# Working through a minibinder interface on a Pontosvirinae protein

The target is a coil containing protein from Pontosvirinae, or possibly one domain of it. Its site combines a largely hydrophobic helical surface with neighboring loops that offer backbone groups and charged side chains.

Target sequence: MVKQEIQLSKKYVTKAHNAEQAGHKFELLFPQFKRMRMRKTCALTGLPMTRENSTIDRLDNRLGYLPANSAGVRNDVNQLKGQMEKLVSQTPDVEWEHILRMVQRTMKAIKEQEHDNA

Starting binder, 75 residues: MDFVAMLQSNSPEGERLARNLLVMNPLLIVELRRRLREAEDSGASPSRIAEIREGIAVARAFQAYLRRQLRRRSQ

Folding the sequences together gives this model.
């Protein structure tokens, strides 16, 4: 609809401006931006989302808004992701190797449980 | 307090844990993909590259599992 296109265009310009003010490259074309914002499911969680509760997030926050580094996500998911990124950066004793080990052990336990129940 | 038991429960705590892990786990995948690229660019051993790829595969399986648990709770 025309009103949705105008609203999306305003959000596009605002996002590009805010990225520039924050010093991030903004290389999304409007069709790419629109496709990401109009997703029916969050790119991170798979949960339902709408254009009203969605945003564009940088997957690797060390990079800008490049097409390969951007995803349509729910606002609440994006806020939680930001808090987790901050927590990891502020916790120098927690290494990614520890997180990977936790994930590996959890998946091993899940596979063992599924085997026992099969 | 086993993660698997909590993730499989129908409790609000299990749902919150699954949602939090669904957000944390992609951060791990992003970091592992970065390490894979660096290893490939630096000519690391095939066994090192395979180790990182296996870590990514396990993390992707965990993502799929978490999504299934969350969908099960929502309908």
């Amino acid at each position: 609809m025309v009103k949705q296109e105008i609203q999306l265009s305003k959000k596009y310009v605002t996002k590009a401006h805010n990225a520039e003010q924050a010093g991030h490259k903004f290389e999304l074309l409007f069709p790419q931006f629109k496709r990401m914002r109009m997703r029916k499911t969050c790119a991170l969680t798979g949960l339902p989302m709408t254009r009203e509760n969605s945003t564009i997030d940088r997957l690797d926050n060390r990079l800008g808004y490049l097409p390969a580094n951007s995803a349509g996500v729910r606002n609440d998911v994006n806020q939680l992701k930001g808090q987790m990124e901050k927590l990891v950066s502020q916790t120098p004793d927690v290494e990614w190797e520890h997180i990977l080990r936790m994930v590996q052990r959890t998946m091993k336990a899940i596979k063992e449980q599924e085997h026992d129940n099969a | 307090m086993d993660f698997v038991a909590m993730l499989q429960s129908n409790s609000p705590e299990g749902e919150r844990l699954a949602r939090n892990l669904l957000v944390m786990n992609p951060l791990l995948i992003v970091e592992l993909r970065r390490r894979l690229r660096e290893a490939e660019d630096s000519g690391a051993s095939p066994s090192r590259i395979a180790e990182i790829r296996e870590g990514i595969a396990v993390a992707r399986a965990f993502q799929a599992y978490l999504r299934r648990q969350l969908r099960r709770r929502s309908q």

All structures and changes in binding described here come from computation, and none from measurement.

The binder's second helix lies across the target's loops and the patch around Met84 and Trp96. Its first and third helices meet the target helix bearing Thr106 and Ile110, and the third also reaches the loops. Each step starts from the best design so far, the baseline.

## Step 1: Leucine 28 to phenylalanine, glutamine 63 to tyrosine

Binder Leu28, in helix 2, nestles among target Trp96, Ile99, Leu100 and Val103, while Gln63, in binder helix 3, hydrogen bonds to the target's Leu44 backbone. Computationally, the double replacement binds far less well than the baseline and is dropped. It cannot be placed reliably on the target. Crowding at position 28 is plausible, but either change could be responsible.

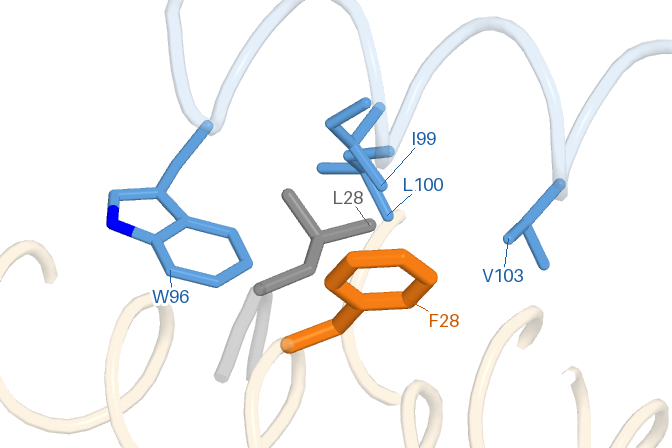
Leucine 28 to phenylalanine, with the old side chain gray, the new one orange, and target Trp96, Ile99, Leu100 and Val103 blue. Dashes in these pictures mark polar contacts in a single prediction; only those that persist from model to model count as bonds in the text.

## Step 2: Valine 4 to tyrosine, arginine 34 to lysine

Binder Val4, in helix 1, touches target Ile110, and binder Arg34, in helix 2, lies against target Arg62. Predicted affinity is reduced, so the baseline stands. The tyrosine adds contact with target Ala109 and Gln113, but binder Gln8 loses its hydrogen bond to Gln113, which may be the cost. Lysine leaves a positive charge beside Arg62.

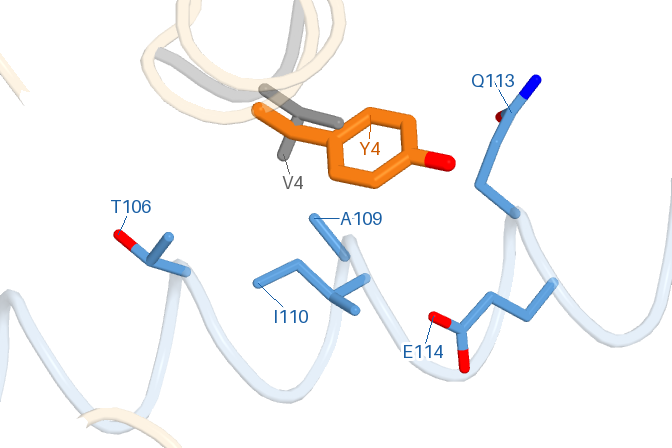
Valine 4 to tyrosine, with target Ala109, Ile110 and Gln113.

## Step 3: Asparagine 25 to valine

Binder Asn25, in helix 2, only grazes target Val103. The replacement appears to leave modelled binding unchanged and is not kept. Valine finds no consistent partner, so its hydrophobicity probably goes unused.

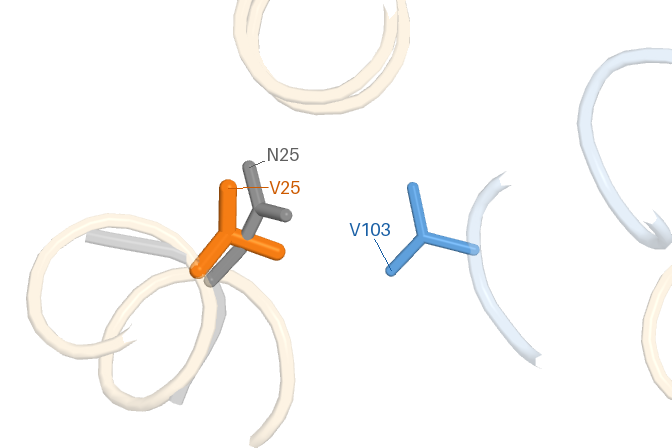
Asparagine 25 to valine, with target Val103.

## Step 4: Arginine 34 to histidine

Binder Arg34 holds its positive charge close to that of target Arg62. With histidine here, the binder is predicted to bind more readily and becomes the baseline. The ring preserves contact with Arg62. Being mostly neutral, it probably relieves a repulsion that lysine retains.

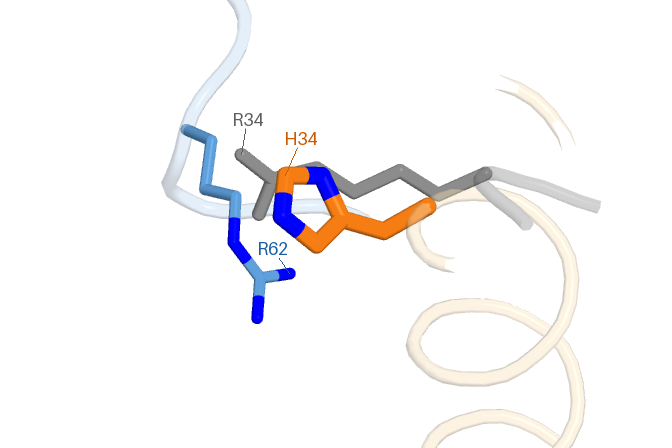
Arginine 34 to histidine, with target Arg62.

## Step 5: Arginine 19 to isoleucine

Binder Arg19, in helix 2, rests on target Leu47 in a loop. The isoleucine variant compares favorably with the baseline in computed binding and is carried forward. It still touches Leu47, and a compact hydrocarbon plausibly suits that neighbor better than a long, charged chain. Shifts elsewhere may contribute: binder Asn20 gains contact with target Met84 and binder Leu70 with Leu47, although binder Val30 leaves target Leu59.

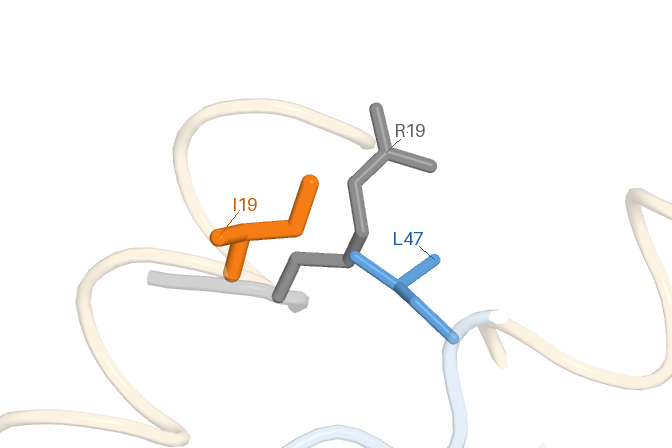
Arginine 19 to isoleucine, with target Leu47.

## Step 6: Glutamine 63 to asparagine

Binder Gln63 hydrogen bonds to the backbone of target Leu44. Expected affinity is essentially unchanged, and glutamine stays. The shorter amide makes no lasting contact, while binder Phe62 picks up target Ile110. The hydrogen bond therefore seems minor or easily compensated.

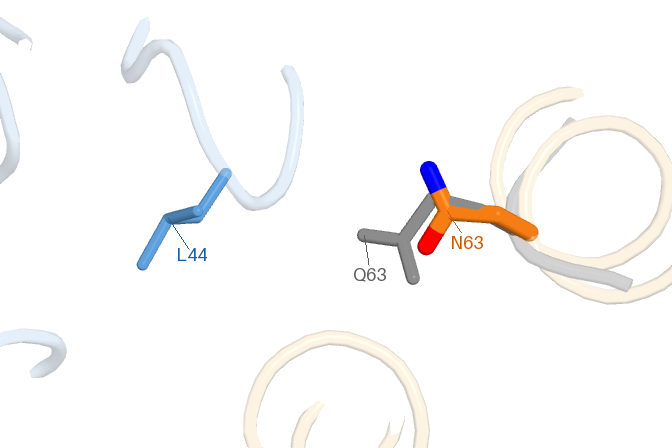
Glutamine 63 to asparagine, with target Leu44.

## Step 7: Leucine 28 to tyrosine, glutamate 31 to tyrosine

Binder Leu28 occupies the hydrophobic patch by target Trp96. Binder Glu31, a turn along, touches that tryptophan and forms a salt bridge with target Arg62. Together the replacements appear to impair modelled binding severely, and both are discarded. No reliable arrangement of the complex emerges. A bulky, hydroxyl-bearing ring in the patch and removal of the bridging charge are both suspects.

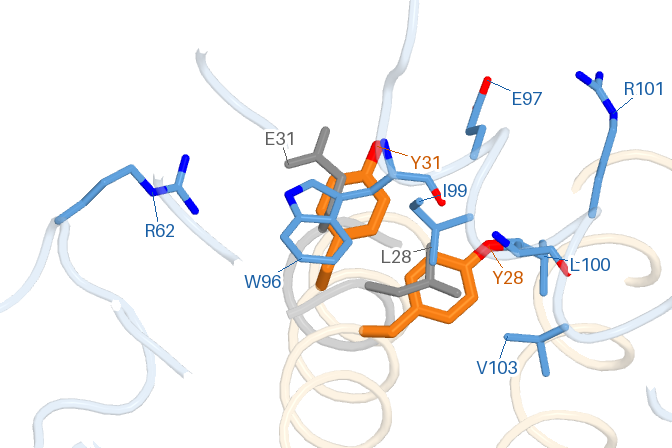
Leucine 28 and glutamate 31 to tyrosine, with target Arg62, Trp96, Ile99 and Leu100.

## Step 8: Proline 26 to histidine, leucine 70 to asparagine

Binder Pro26, in helix 2, contacts target Leu44, and binder Leu70, in helix 3, contacts target Leu47. The binder is now expected to bind more readily, and both replacements enter the baseline.

Each keeps its old partner. His26 also reaches target Leu59 and Lys81 and hydrogen bonds to the Leu59 backbone, while Asn70 bonds to the backbone of target Thr45. Pairing with these loop backbones probably outweighs the loss of binder Gln63's hydrogen bond, though the credit cannot be divided.

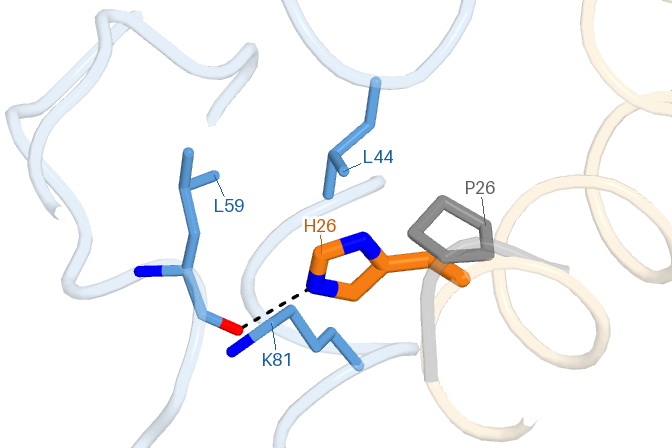
Proline 26 to histidine, with target Leu44, Leu59 and Lys81.

## Step 9: Leucine 27 to isoleucine, leucine 28 to isoleucine

Binder Leu27 lies against target Met84, Glu85 and Trp96, and binder Leu28 against Trp96, Ile99 and Leu100. Computationally, this variant binds less well than the baseline, so the leucines stay. Ile27 loses Trp96 and Ile28 loses Leu100. Since hydrophobicity hardly changes, shape is the likely issue: isoleucine branches nearer the backbone.

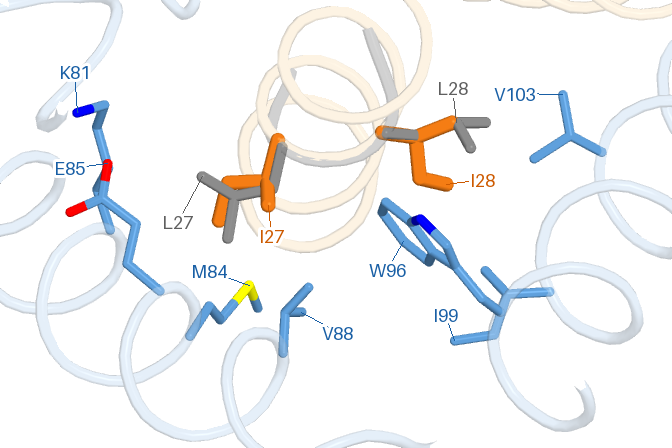
Leucines 27 and 28 to isoleucine, with target Met84, Glu85, Trp96 and Ile99.

## Step 10: Isoleucine 19 to tryptophan

Binder Ile19 now touches target Thr45 and Leu47. Predicted affinity falls sharply with tryptophan, which is rejected. The indole keeps Leu47, loses Thr45 and extends to target Arg74, Asp76 and Val77. It may be too bulky to settle against the loop, despite touching more of the target.

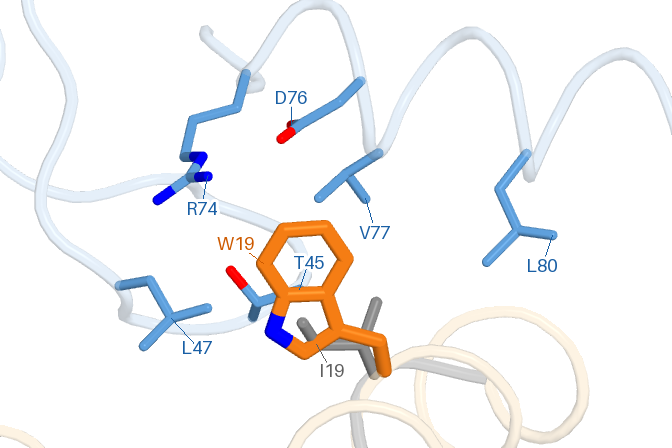
Isoleucine 19 to tryptophan, with target Thr45, Leu47, Arg74, Asp76 and Val77.

## Step 11: Valine 58 to threonine

Binder Val58, in helix 3, meets target Val103, Gln104 and Met107. The replacement appears neutral for computed binding, and valine remains. Threonine loses Val103 but holds the others, presumably because its shape is so similar.

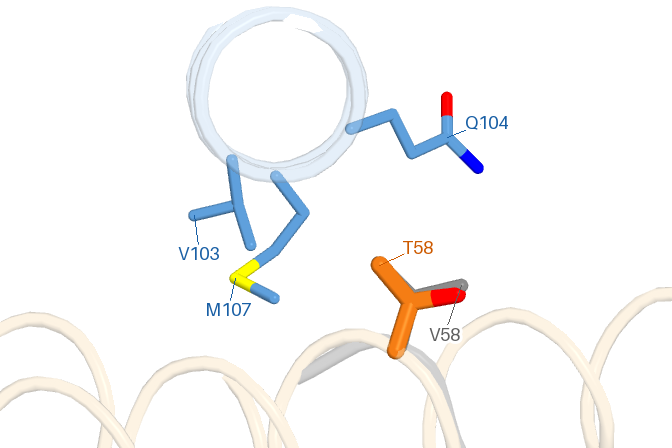
Valine 58 to threonine, with target Val103, Gln104 and Met107.

## Step 12: Valine 30 to arginine

Binder Val30, in helix 2, sits against target Asp60. Given arginine, the binder is predicted to bind less readily, and the baseline holds. Arg30 keeps Asp60, hydrogen bonds to target Asn61 and forms a salt bridge with target Glu85. However, it approaches the positive target Lys81, and binder Glu31 loses its bridge to target Arg62. Those costs may exceed the gains.

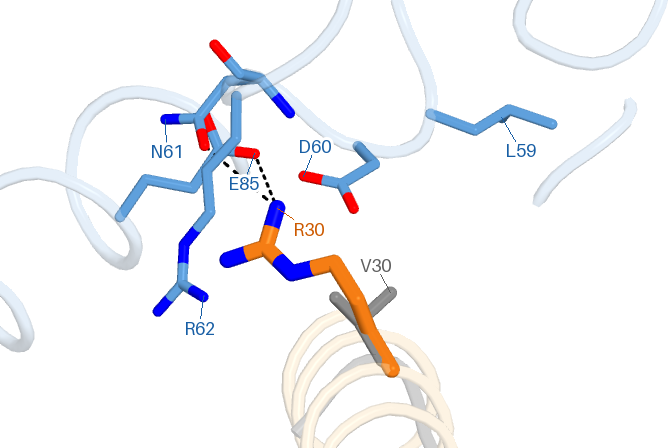
Valine 30 to arginine, with target Asp60, Asn61, Arg62 and Glu85.

## Step 13: Leucine 22 to isoleucine

Binder Leu22, in helix 2, leans on target Thr45. Computed binding is comparable to the baseline, which is retained. Isoleucine adds target Leu44, and binder Arg67 gains a hydrogen bond to that residue's backbone, evidently with little net benefit.

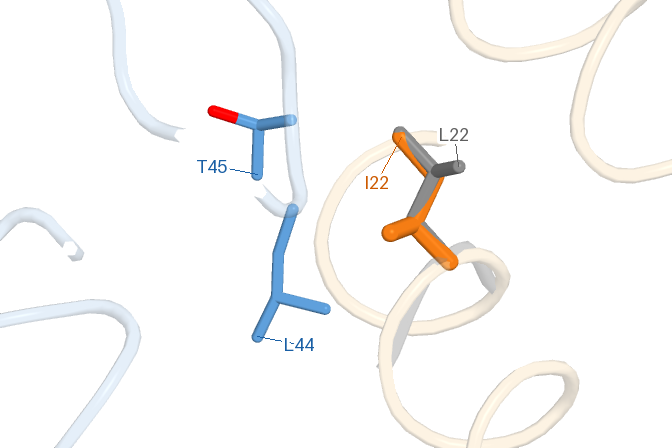
Leucine 22 to isoleucine, with target Leu44 and Thr45.

## Step 14: Leucine 22 to isoleucine, alanine 61 to asparagine

The same replacement beside target Thr45 is paired with one at binder Ala61, in helix 3, which just brushes target Met107. Predicted affinity is about the same, and neither is adopted. Ile22 repeats its contacts, and Asn61 seems too peripheral to matter.

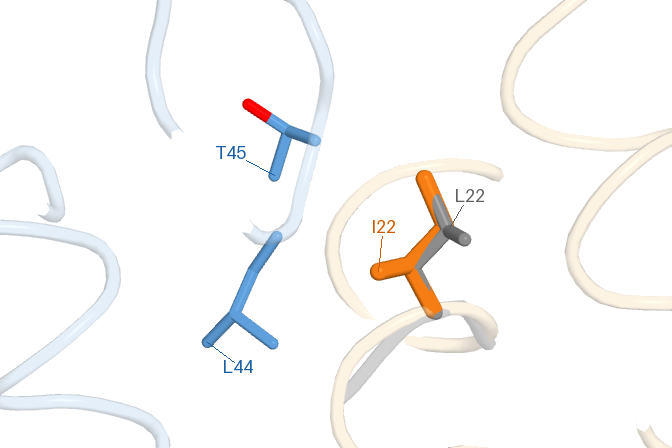
Leucine 22 to isoleucine, shown beside target Leu44 and Thr45.

## Step 15: Alanine 59 to leucine, phenylalanine 62 to proline

In binder helix 3, Ala59 scarcely reaches target Val103, whereas Phe62 spans target Val103, Thr106 and Met107. The pair appears to weaken modelled binding greatly and is set aside. Leu59 contacts target Leu100 and Val103, but Pro62 loses Thr106, and binder Phe3 and Gln8 lose contacts too. Proline removes a broad ring and may distort the helix, making it the likelier cause, though it is not tested alone.

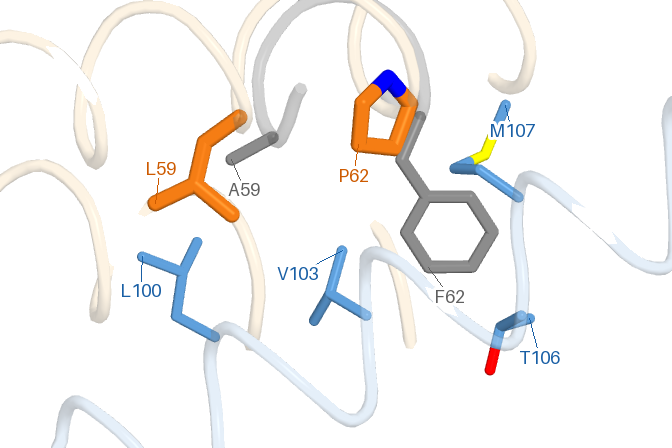
Alanine 59 to leucine and phenylalanine 62 to proline, with target Leu100, Val103, Thr106 and Met107.

## Step 16: Leucine 28 to alanine, alanine 61 to tyrosine

Binder Leu28 sits among target Trp96, Ile99 and Leu100, with binder Ala61 at the fringe of target Met107. This binder is expected to bind less readily and is not kept. Tyr61 engages target Met107 and Lys111, but Ala28 only skims Trp96 and Leu100. The added surface probably cannot make up for the underfilled patch.

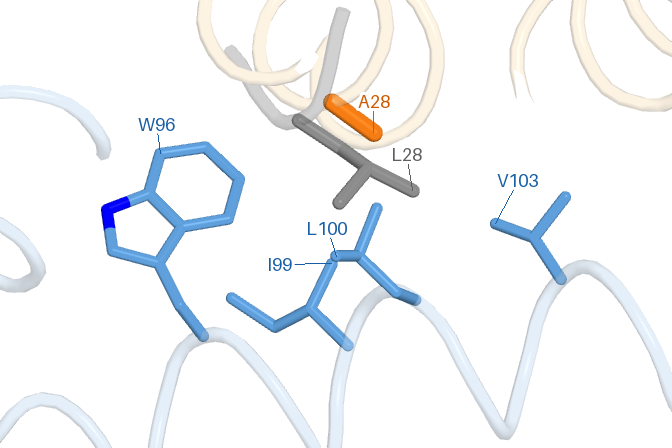
Leucine 28 to alanine, with target Trp96, Ile99, Leu100 and Val103.

## Step 17: Leucine 27 to lysine

Binder Leu27 contacts target Met84, Glu85 and Trp96. Computationally, the lysine variant binds far less well than the baseline, so leucine stays. Lysine keeps Trp96 and forms a salt bridge with Glu85, but loses Met84 and comes near target Lys81. Lost hydrophobic contact and charge repulsion likely overwhelm the bridge.

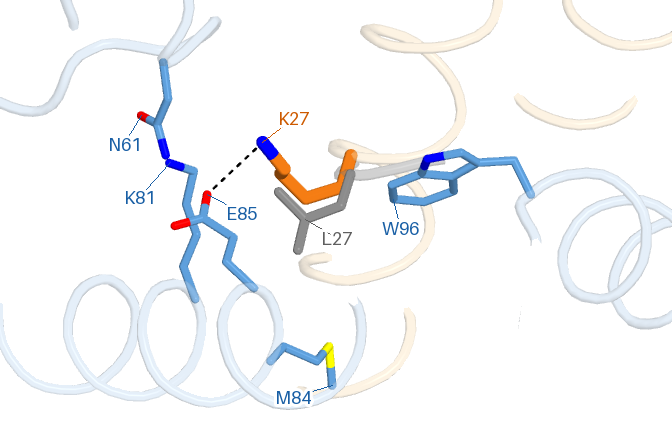
Leucine 27 to lysine, with target Lys81, Met84, Glu85 and Trp96.

## The resulting design

The best design emerges from step 8 and carries arginine 19 to isoleucine, proline 26 to histidine, arginine 34 to histidine and leucine 70 to asparagine. It is predicted to bind far better than the start, with a confidently modelled interface.

Final sequence: MDFVAMLQSNSPEGERLAINLLVMNHLLIVELRHRLREAEDSGASPSRIAEIREGIAVARAFQAYLRRQNRRRSQ

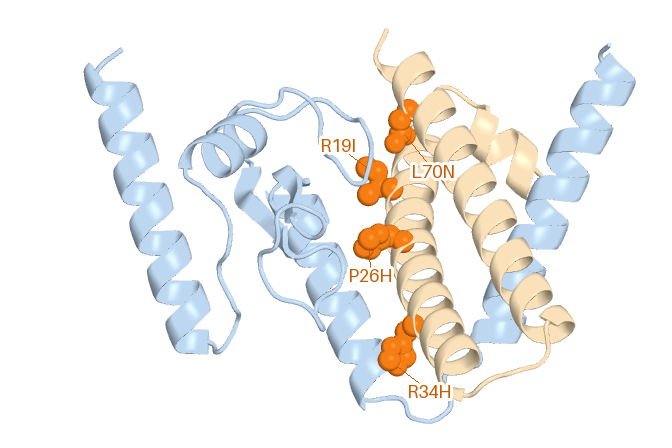
The final complex, with the target pale blue, the binder pale orange and the side chains that differ from the start as orange spheres.

## What this target wants

The predictions favor a hydrophobic center, with binder leucines 27 and 28 against target Met84, Trp96, Ile99 and Leu100, and binder Phe62 across target Val103, Thr106 and Met107. Of these binder positions, only 27 is tested alone.

Toward the loops, they favor a compact hydrophobe at binder position 19 and, as a pair, side chains at 26 and 70 that hydrogen bond to target backbone. Beside target Arg62, they prefer histidine to a positive charge at binder position 34, with binder Glu31 supplying a salt bridge. Binder positions 22, 25, 58, 61 and 63 tolerate modest changes without predicted gain.

The predictions argue against positive charge at binder positions 27 and 30, near target Lys81, and against tryptophan at 19. With less certainty, they also disfavor tyrosine at 4, proline at 62, and enlarging, shrinking or rebranching the leucine at 28.